# Antibody Fv variants against GrpE

The target is the protein GrpE from the Bacteroidota/Chlorobiota group.

Target sequence: MTEREIPISDEKEEGMSEEQVKPEERSEHHEELAGVEHHVVEGVDHDAVVEMLEKRIQELEGENETLRDQRLRAIADLDNTRRRAEQDVMTTVQYANEGLLKKLLPIVDDFERSVESATEEQGTDPFVKGVAMIRSKLAKLLEEEGVERIEAVGQPFDVELHEAMMRQPSDKPEDIILTELEPGYTYKGKVIRHAKVIVSAGE

Starting Fv, with VH and VL each numbered sequentially: VH: EVQLQQSGADLVKPGASVKLSCTASGFLFFLYDIHWVKQRPEQGLEWIGRIRGESLIAKYDPKFQGKATITTDTSSNTAYLQLSSLTSEDTAVYYCASAHRKTPGIMDYWGQGTSVTVSS VL: DIQMTQSPASLSASVGETVTITCRASGNISHRLAWYQQKQGKSPQLLVYSASVLADGVPSRFSGSGSGTQYSLKINSLQPEDFGSYYCQHSYSLPYTFGGGTKLEIK

The two are predicted to dock like this:
Amino acid sequence: MTEREIPISDEKEEGMSEEQVKPEERSEHHEELAGVEHHVVEGVDHDAVVEMLEKRIQELEGENETLRDQRLRAIADLDNTRRRAEQDVMTTVQYANEGLLKKLLPIVDDFERSVESATEEQGTDPFVKGVAMIRSKLAKLLEEEGVERIEAVGQPFDVELHEAMMRQPSDKPEDIILTELEPGYTYKGKVIRHAKVIVSAGE
Amino acid sequence: EVQLQQSGADLVKPGASVKLSCTASGFLFFLYDIHWVKQRPEQGLEWIGRIRGESLIAKYDPKFQGKATITTDTSSNTAYLQLSSLTSEDTAVYYCASAHRKTPGIMDYWGQGTSVTVSS
Amino acid sequence: DIQMTQSPASLSASVGETVTITCRASGNISHRLAWYQQKQGKSPQLLVYSASVLADGVPSRFSGSGSGTQYSLKINSLQPEDFGSYYCQHSYSLPYTFGGGTKLEIK
């Protein structure tokens, strides 16, 4: 193609901003910044240039689609990560006190043990009454926070709630809990300590 | 020996309130829950609610929320049932019963009952 | 809320007979069922707890059984002192509820 850019009145045309210019008879492709690139180079195959540019367009379209796919995957991954993080935060807030409550349970056990050893006469002493009021405040706090005692005596054994320390022959059906050795507790429905029990072996 | 002694019979006017008492002896009050149970003439038993001696938290059947209030005086080992805005439907015998905290809801000791009559 | 359906509502029987009273829960109550006896003009008394455990002092002619939603009280060799009303009660979740009762009368 012996294409002259003279018919195009835009002499301030920016060319293909590269080092070499490559030449035509239809709507095409010129620049003024590199004076060498404004002249027609004899022997340049216009069909080869067009083919090269079409190949480059196809490459760029492929790269664009790849990047779009990567962007969509990244957006999906971000959304999944955000959703998981929000769920984790909600769970953490809901159960934030679990560790402290677990450490408190041995103290609760000690209070229960002391109460079970007290007599009605001891219960009239003002000092003992004062201690009982403190215990009531602790018991109220635990109940309001969602700490509940696991029911054990008389119930069927459940591995999710109870820990069997021994099996003992009895007149009760097999796997009925006979004795609570150590109380268990739930916190907002989650087991934070299993009840330690003796279960019936039947007979 | 475990005993639950209830207050005497009461005759009250519609729209009034009444406060029934239940005094425990023979056990440490805070080891037990005190339950209140209603029995209308020639009818069955109806659970009103309970107060936990350990935590002092009361819980109610939704049907009795706003009607019944359960309180306690730990110094006298006494639980109370207050009934407000009385109607003829509140005419009944009211029982208190105790349940050990290790076996909640198993009412092993019962008071003698208090008759409440609501008459116009 | 869990409802208790007790049957029969009334039952006539002779001394020496064996009777069975049934109680159905509207949901699983996991053996958290008690039976009470109420004689005329008296307070209820606990007979059975945890579905099958006899309360202290209750004669061995009484027995409780069942699981899930279906429970029964059986009285072998009825005695004169056994006549009265019987109630089941669940303690699985709040509110607790009683069955409608069974009046056991001498034939």

All structures and binding effects described here are computer predictions, not measurements.

## The CDR-H2 and CDR-H3 loops

The first mutant combines I to S at VH position 57 with K to Y at VH position 102. Its complex with GrpE is predicted to be far looser than that of the parent sequence, here the starting Fv. In the parent, VH I57 rests against GrpE K140 and E143, and VH K102 forms a salt bridge with GrpE E116. The mutations remove nonpolar bulk and a positive charge, but the mutant cannot be placed reliably on the target, and neither change can be blamed alone.

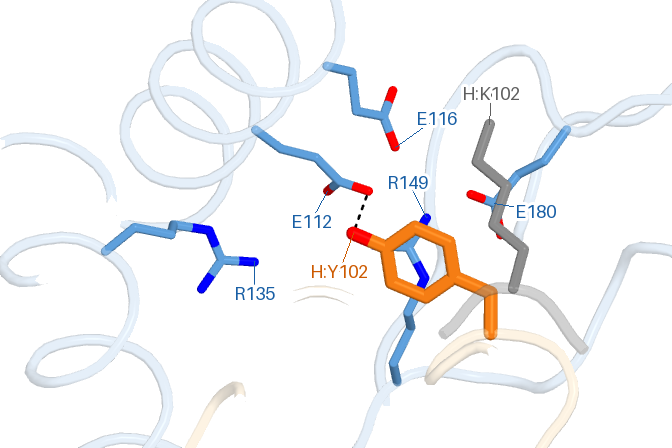
K to Y at VH position 102 near GrpE E112, E116 and R149, with the old side chain gray, the new one orange and target residues blue. Only one of the repeated predictions is pictured each time, with dashes for its possible hydrogen bonds; the text goes by what most predictions agree on, which may be fewer bonds.

P to R at VH position 104, when placed in the parent sequence, shifts predicted binding favorably. Arginine lies against GrpE E151, as proline did. The new contacts arise in CDR-H2, where VH R52 now packs against GrpE E143 and forms salt bridges with E143 and E148. The benefit may therefore be indirect, perhaps because removing the rigid proline lets the Fv settle differently. This mutant becomes the parent.

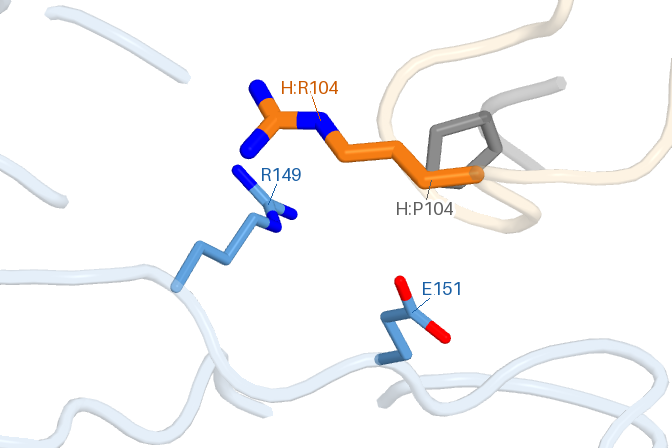
P to R at VH position 104, with GrpE R149 and E151.

## CDR-H1 and the surroundings of CDR-L2

Carrying Y to T at VL position 49, the binder is predicted to be greatly impaired relative to the parent. VL Y49, a framework residue, lies against GrpE G154, whereas threonine makes no lasting contact. The salt bridge between VL D56 and GrpE K172 also disappears. Glycine leaves the backbone exposed for a flat ring to cover, and threonine is probably too short to do so.

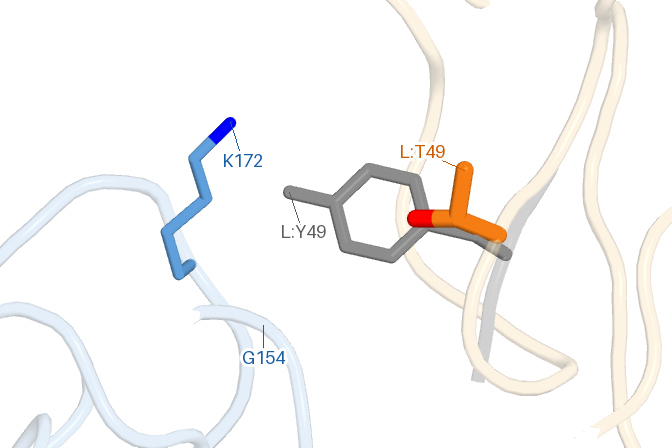
Y to T at VL position 49, with GrpE G154 and K172.

For the binder with G to A at VH position 26, predicted association is on par with the parent. The backbone hydrogen bond from VH G26 to GrpE E120 is lost, as is the packing of VH L28 on GrpE A118. Both contacts appear to contribute little, and the parent is retained.

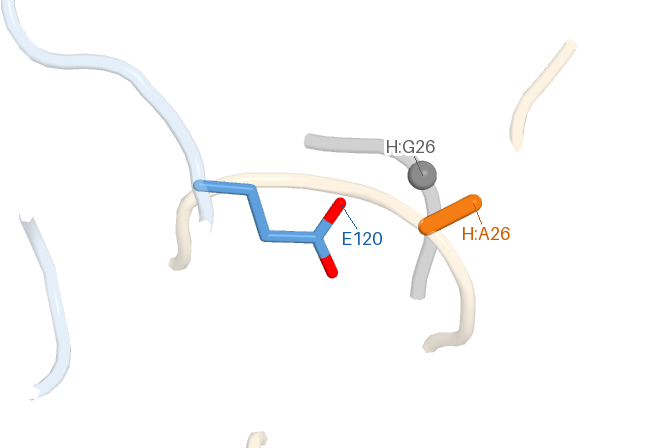
G to A at VH position 26, with GrpE E120.

The complex formed with R to K at VH position 104 and S to R at VL position 50 is expected to be much looser than the parent complex. In the parent, VH R104 touches GrpE E151, and VL S50 hydrogen-bonds to the backbone of GrpE G154. The mutant has no dependable modelled arrangement. A long arginine may not fit where serine approaches the backbone, although its effect cannot be separated from that of the lysine.

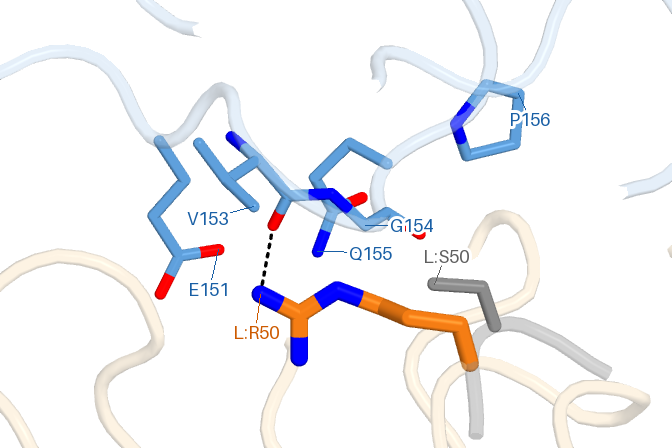
S to R at VL position 50, with GrpE E151 and V153 through P156.

L to H at VH position 28 and F to W at VH position 30 together leave predicted binding about where it was. Histidine trades leucine's packing on GrpE A118 for hydrogen bonds to the backbone of A118 and T119 and contact with E120. Tryptophan covers GrpE V115 and A132 just as phenylalanine did, while VH G26 loses its bond to E120. This patch seems to accept larger rings without rewarding them, and the pair is not carried forward.

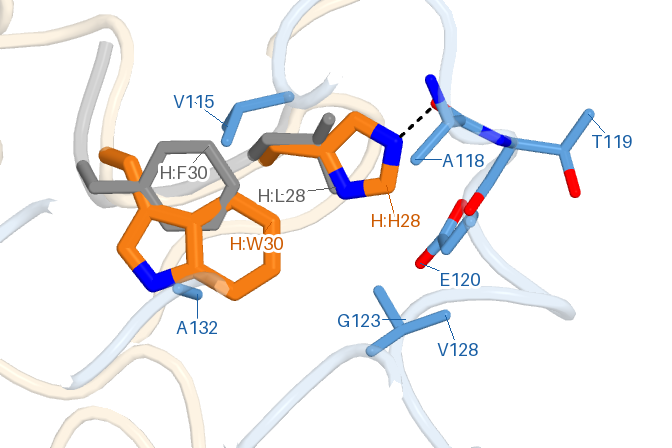
L to H at VH position 28 and F to W at VH position 30, with GrpE V115, A118, T119, E120 and A132.

With L to Y at VH position 31 and Y to T at VL position 49, the binder is strongly impaired in computed binding. VH L31 touches only GrpE V115, whereas tyrosine packs on both V115 and E116 and hydrogen-bonds to their backbone. VH K102 gains a salt bridge with GrpE E180, but VH L28 and R52 lose packing, and VL T49 again fails to reach GrpE G154. The threonine alone already causes a large predicted loss, so the value of VH Y31 remains unknown.

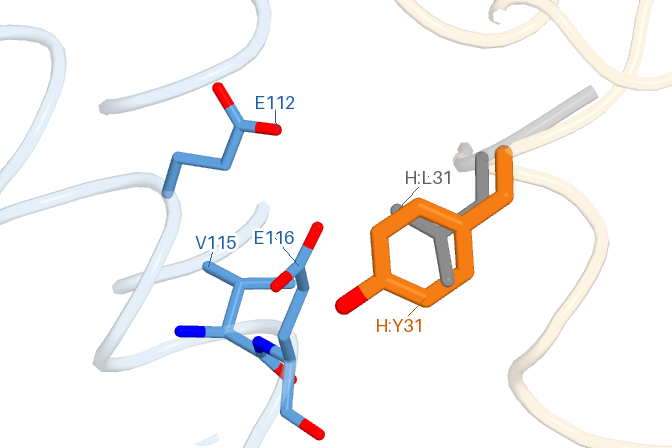
L to Y at VH position 31, with GrpE E112, V115 and E116.

## CDR-H3 and the other loops

For the mutant with K to L at VH position 102, predicted association is disfavored relative to the parent. Lysine pairs with GrpE E116 and packs on R149 and V153, while leucine keeps only the V153 contact. The salt bridge and extra packing apparently outweigh any repulsion between lysine and R149. The first mutant, which also lacks this lysine, fits that reading.

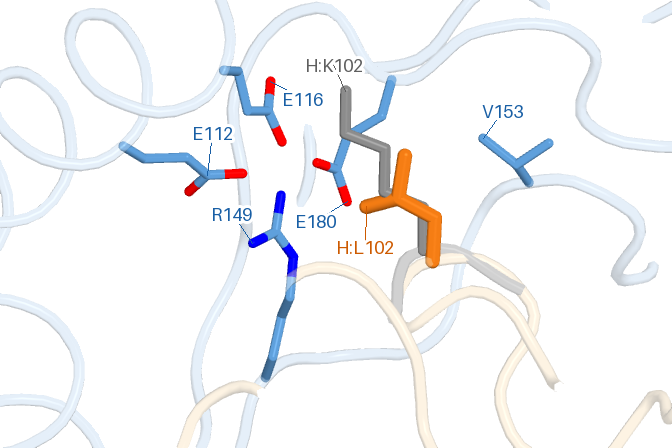
K to L at VH position 102, with GrpE E116, R149 and V153.

The complex bearing S to W at VH position 55 and H to W at VL position 31 is predicted to be far looser than the parent complex. VH S55 sits against GrpE A139 and K140 and hydrogen-bonds to E143, and VL H31 rests on GrpE P156. No reliable placement emerges for the mutant. Crowding of the helix by tryptophan in place of the small serine is plausible, but either mutation could be responsible.

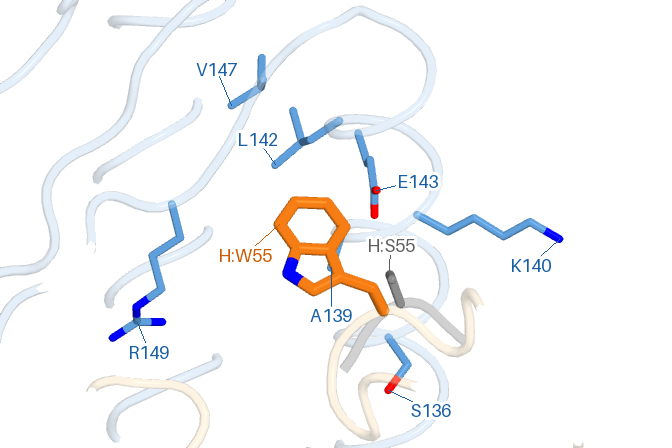
S to W at VH position 55, with GrpE S136, A139, K140 and E143.

T to S at VH position 103 and R to G at VH position 104, introduced together, move predicted binding in a favorable direction. Where threonine packed on GrpE V153, serine hydrogen-bonds to the V153 backbone, and its own backbone bonds to Q155. Glycine only grazes GrpE E151, which arginine lay against.

Elsewhere, VH K102 gains a backbone-to-backbone hydrogen bond with GrpE A152, VH K59 pairs with E148, and VL S50 meets P156. VH G26 lets go of GrpE E120, and VH R52 of E143. Smaller residues may let CDR-H3 fit more closely along the target backbone, though neither mutation is tested alone. Both pass into the parent sequence.

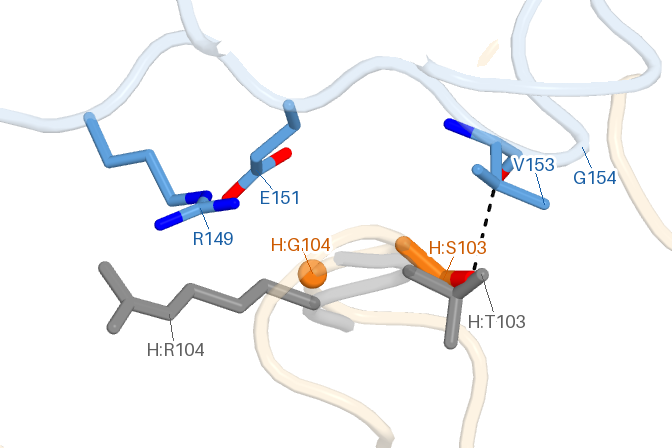
T to S at VH position 103 and R to G at VH position 104, with GrpE R149, E151, V153 and G154.

Carrying R to I at VH position 101 and G to R at VH position 104, the binder is improved in modelled binding over this parent. VH R101 forms salt bridges with GrpE E112 and E116 but also lies near the positive R135 and R149. Isoleucine gives up those bridges, packs on R149 and hydrogen-bonds to it through the backbone. The restored VH R104 only brushes GrpE R149, E151 and Q155.

VH R52 regains GrpE E143 and VH L31 packs on V115, while the bridge from VH K59 to E148 and the hydrogen bonds from VH K102 to A152 and VH S103 to V153 are lost. Relief of charge repulsion at VH position 101 is a reasonable explanation, but the gain belongs to the pair. This mutant becomes the parent.

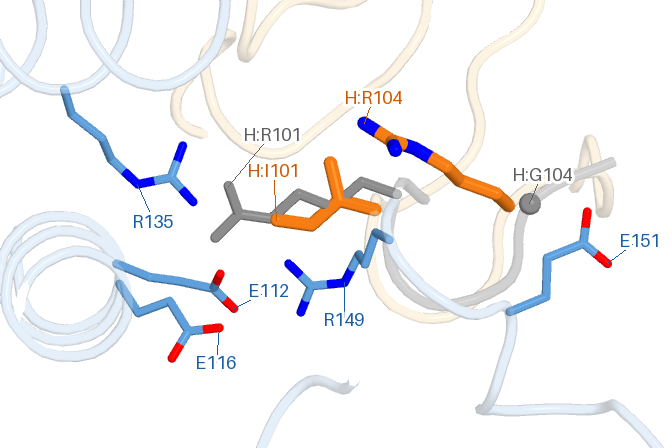
R to I at VH position 101 and G to R at VH position 104, with GrpE E112, E116, R135, R149 and E151.

## CDR-H2, CDR-H1 and the VL surface

With R to S at VH position 52, association is expected to be about equal to that of the parent. Serine retains neither of arginine's salt bridges with GrpE E143 and E148. However, VH K59 now pairs with E143, VH E54 trades packing on GrpE R135 and A139 for a salt bridge with R149, and the VH F30 backbone bonds to R135. These replacements probably offset the loss. The parent keeps its arginine.

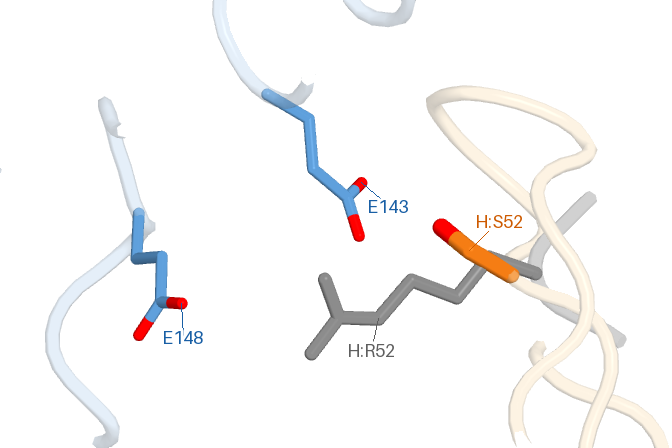
R to S at VH position 52, with GrpE E143 and E148.

The complex with F to Y at VH position 27 and V to Y at VL position 53 is likely much looser than the parent complex, according to the prediction. Either ring at VH position 27 scarcely reaches GrpE E120, and VL Y53 packs on GrpE P173 and I176 as valine did. VH L31 loses GrpE V115 and VL L54 loses its backbone bond to K172, while VH R50 gains a salt bridge with E143 and VH R104 packs on E151. These modest changes do not explain so large a drop.

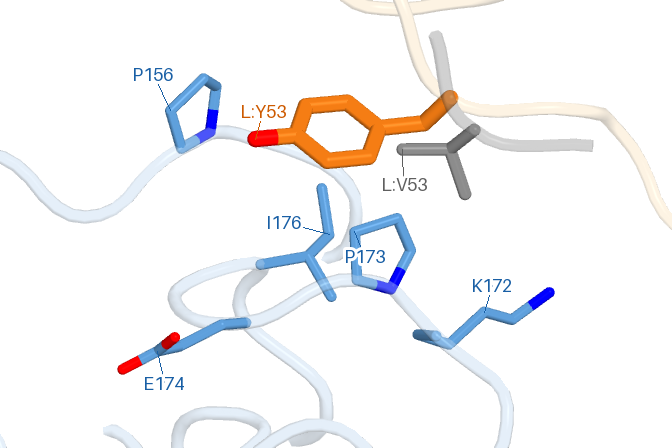
V to Y at VL position 53, with GrpE K172, P173 and I176.

G to N at VH position 26 and Y to N at VL position 49, placed in the parent, shift predicted binding sharply for the worse. VH N26 lacks glycine's bond to GrpE E120, and VL N49 keeps only marginal contact with G154. VH I106 also leaves G154 and VH L28 leaves A118, although VH F27 gains contact with GrpE G123. Given the earlier single mutants at these positions, loss of the tyrosine is the likelier cause.

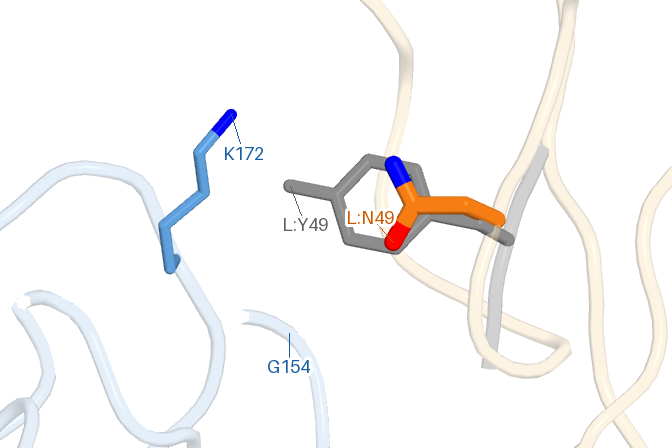
Y to N at VL position 49, with GrpE G154 and K172.

## The interface as a whole

The best design carries R to I at position 101, T to S at position 103 and P to R at position 104, all in VH. It is predicted to bind far better than the starting Fv, with a confidently modelled interface.

Final sequence: VH: EVQLQQSGADLVKPGASVKLSCTASGFLFFLYDIHWVKQRPEQGLEWIGRIRGESLIAKYDPKFQGKATITTDTSSNTAYLQLSSLTSEDTAVYYCASAHIKSRGIMDYWGQGTSVTVSS VL: DIQMTQSPASLSASVGETVTITCRASGNISHRLAWYQQKQGKSPQLLVYSASVLADGVPSRFSGSGSGTQYSLKINSLQPEDFGSYYCQHSYSLPYTFGGGTKLEIK

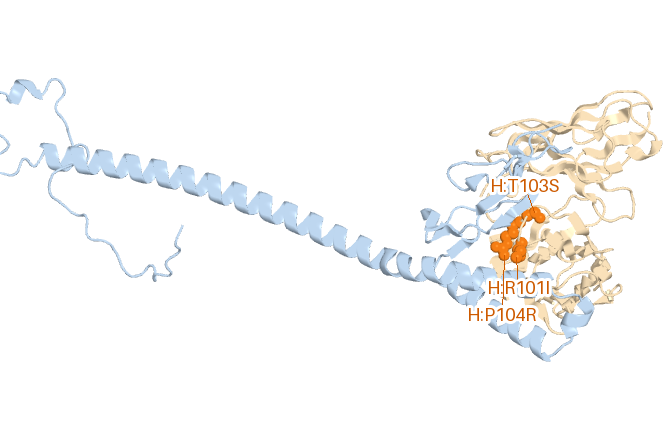
The final complex, with GrpE pale blue, the Fv pale orange and side chains that differ from the start as orange spheres.

The predictions favor a large aromatic residue at VL position 49 to cover GrpE G154, and lysine at VH position 102 to reach GrpE E116. Around that lysine, they favor an uncharged isoleucine at VH position 101 against GrpE R149 and a small serine at position 103 beside V153, each assessed only within a pair. Arginine at VH position 104 improves on proline, seemingly indirectly.

The GrpE helices are met by nonpolar VH F30 and L31 at V115, acidic VH E54 at R135, and VH S55 and I57 around K140 and E143. VH R52 pairs with GrpE E143 and E148 but appears replaceable, and VH positions 26, 28 and 30 tolerate some change.

The predictions argue most clearly against shortening VL Y49 or removing the charge of VH K102. Bulkier residues at VH position 55 and VL positions 31, 50 and 53, and serine at VH position 57, also warrant caution, although each appears only in a double mutant.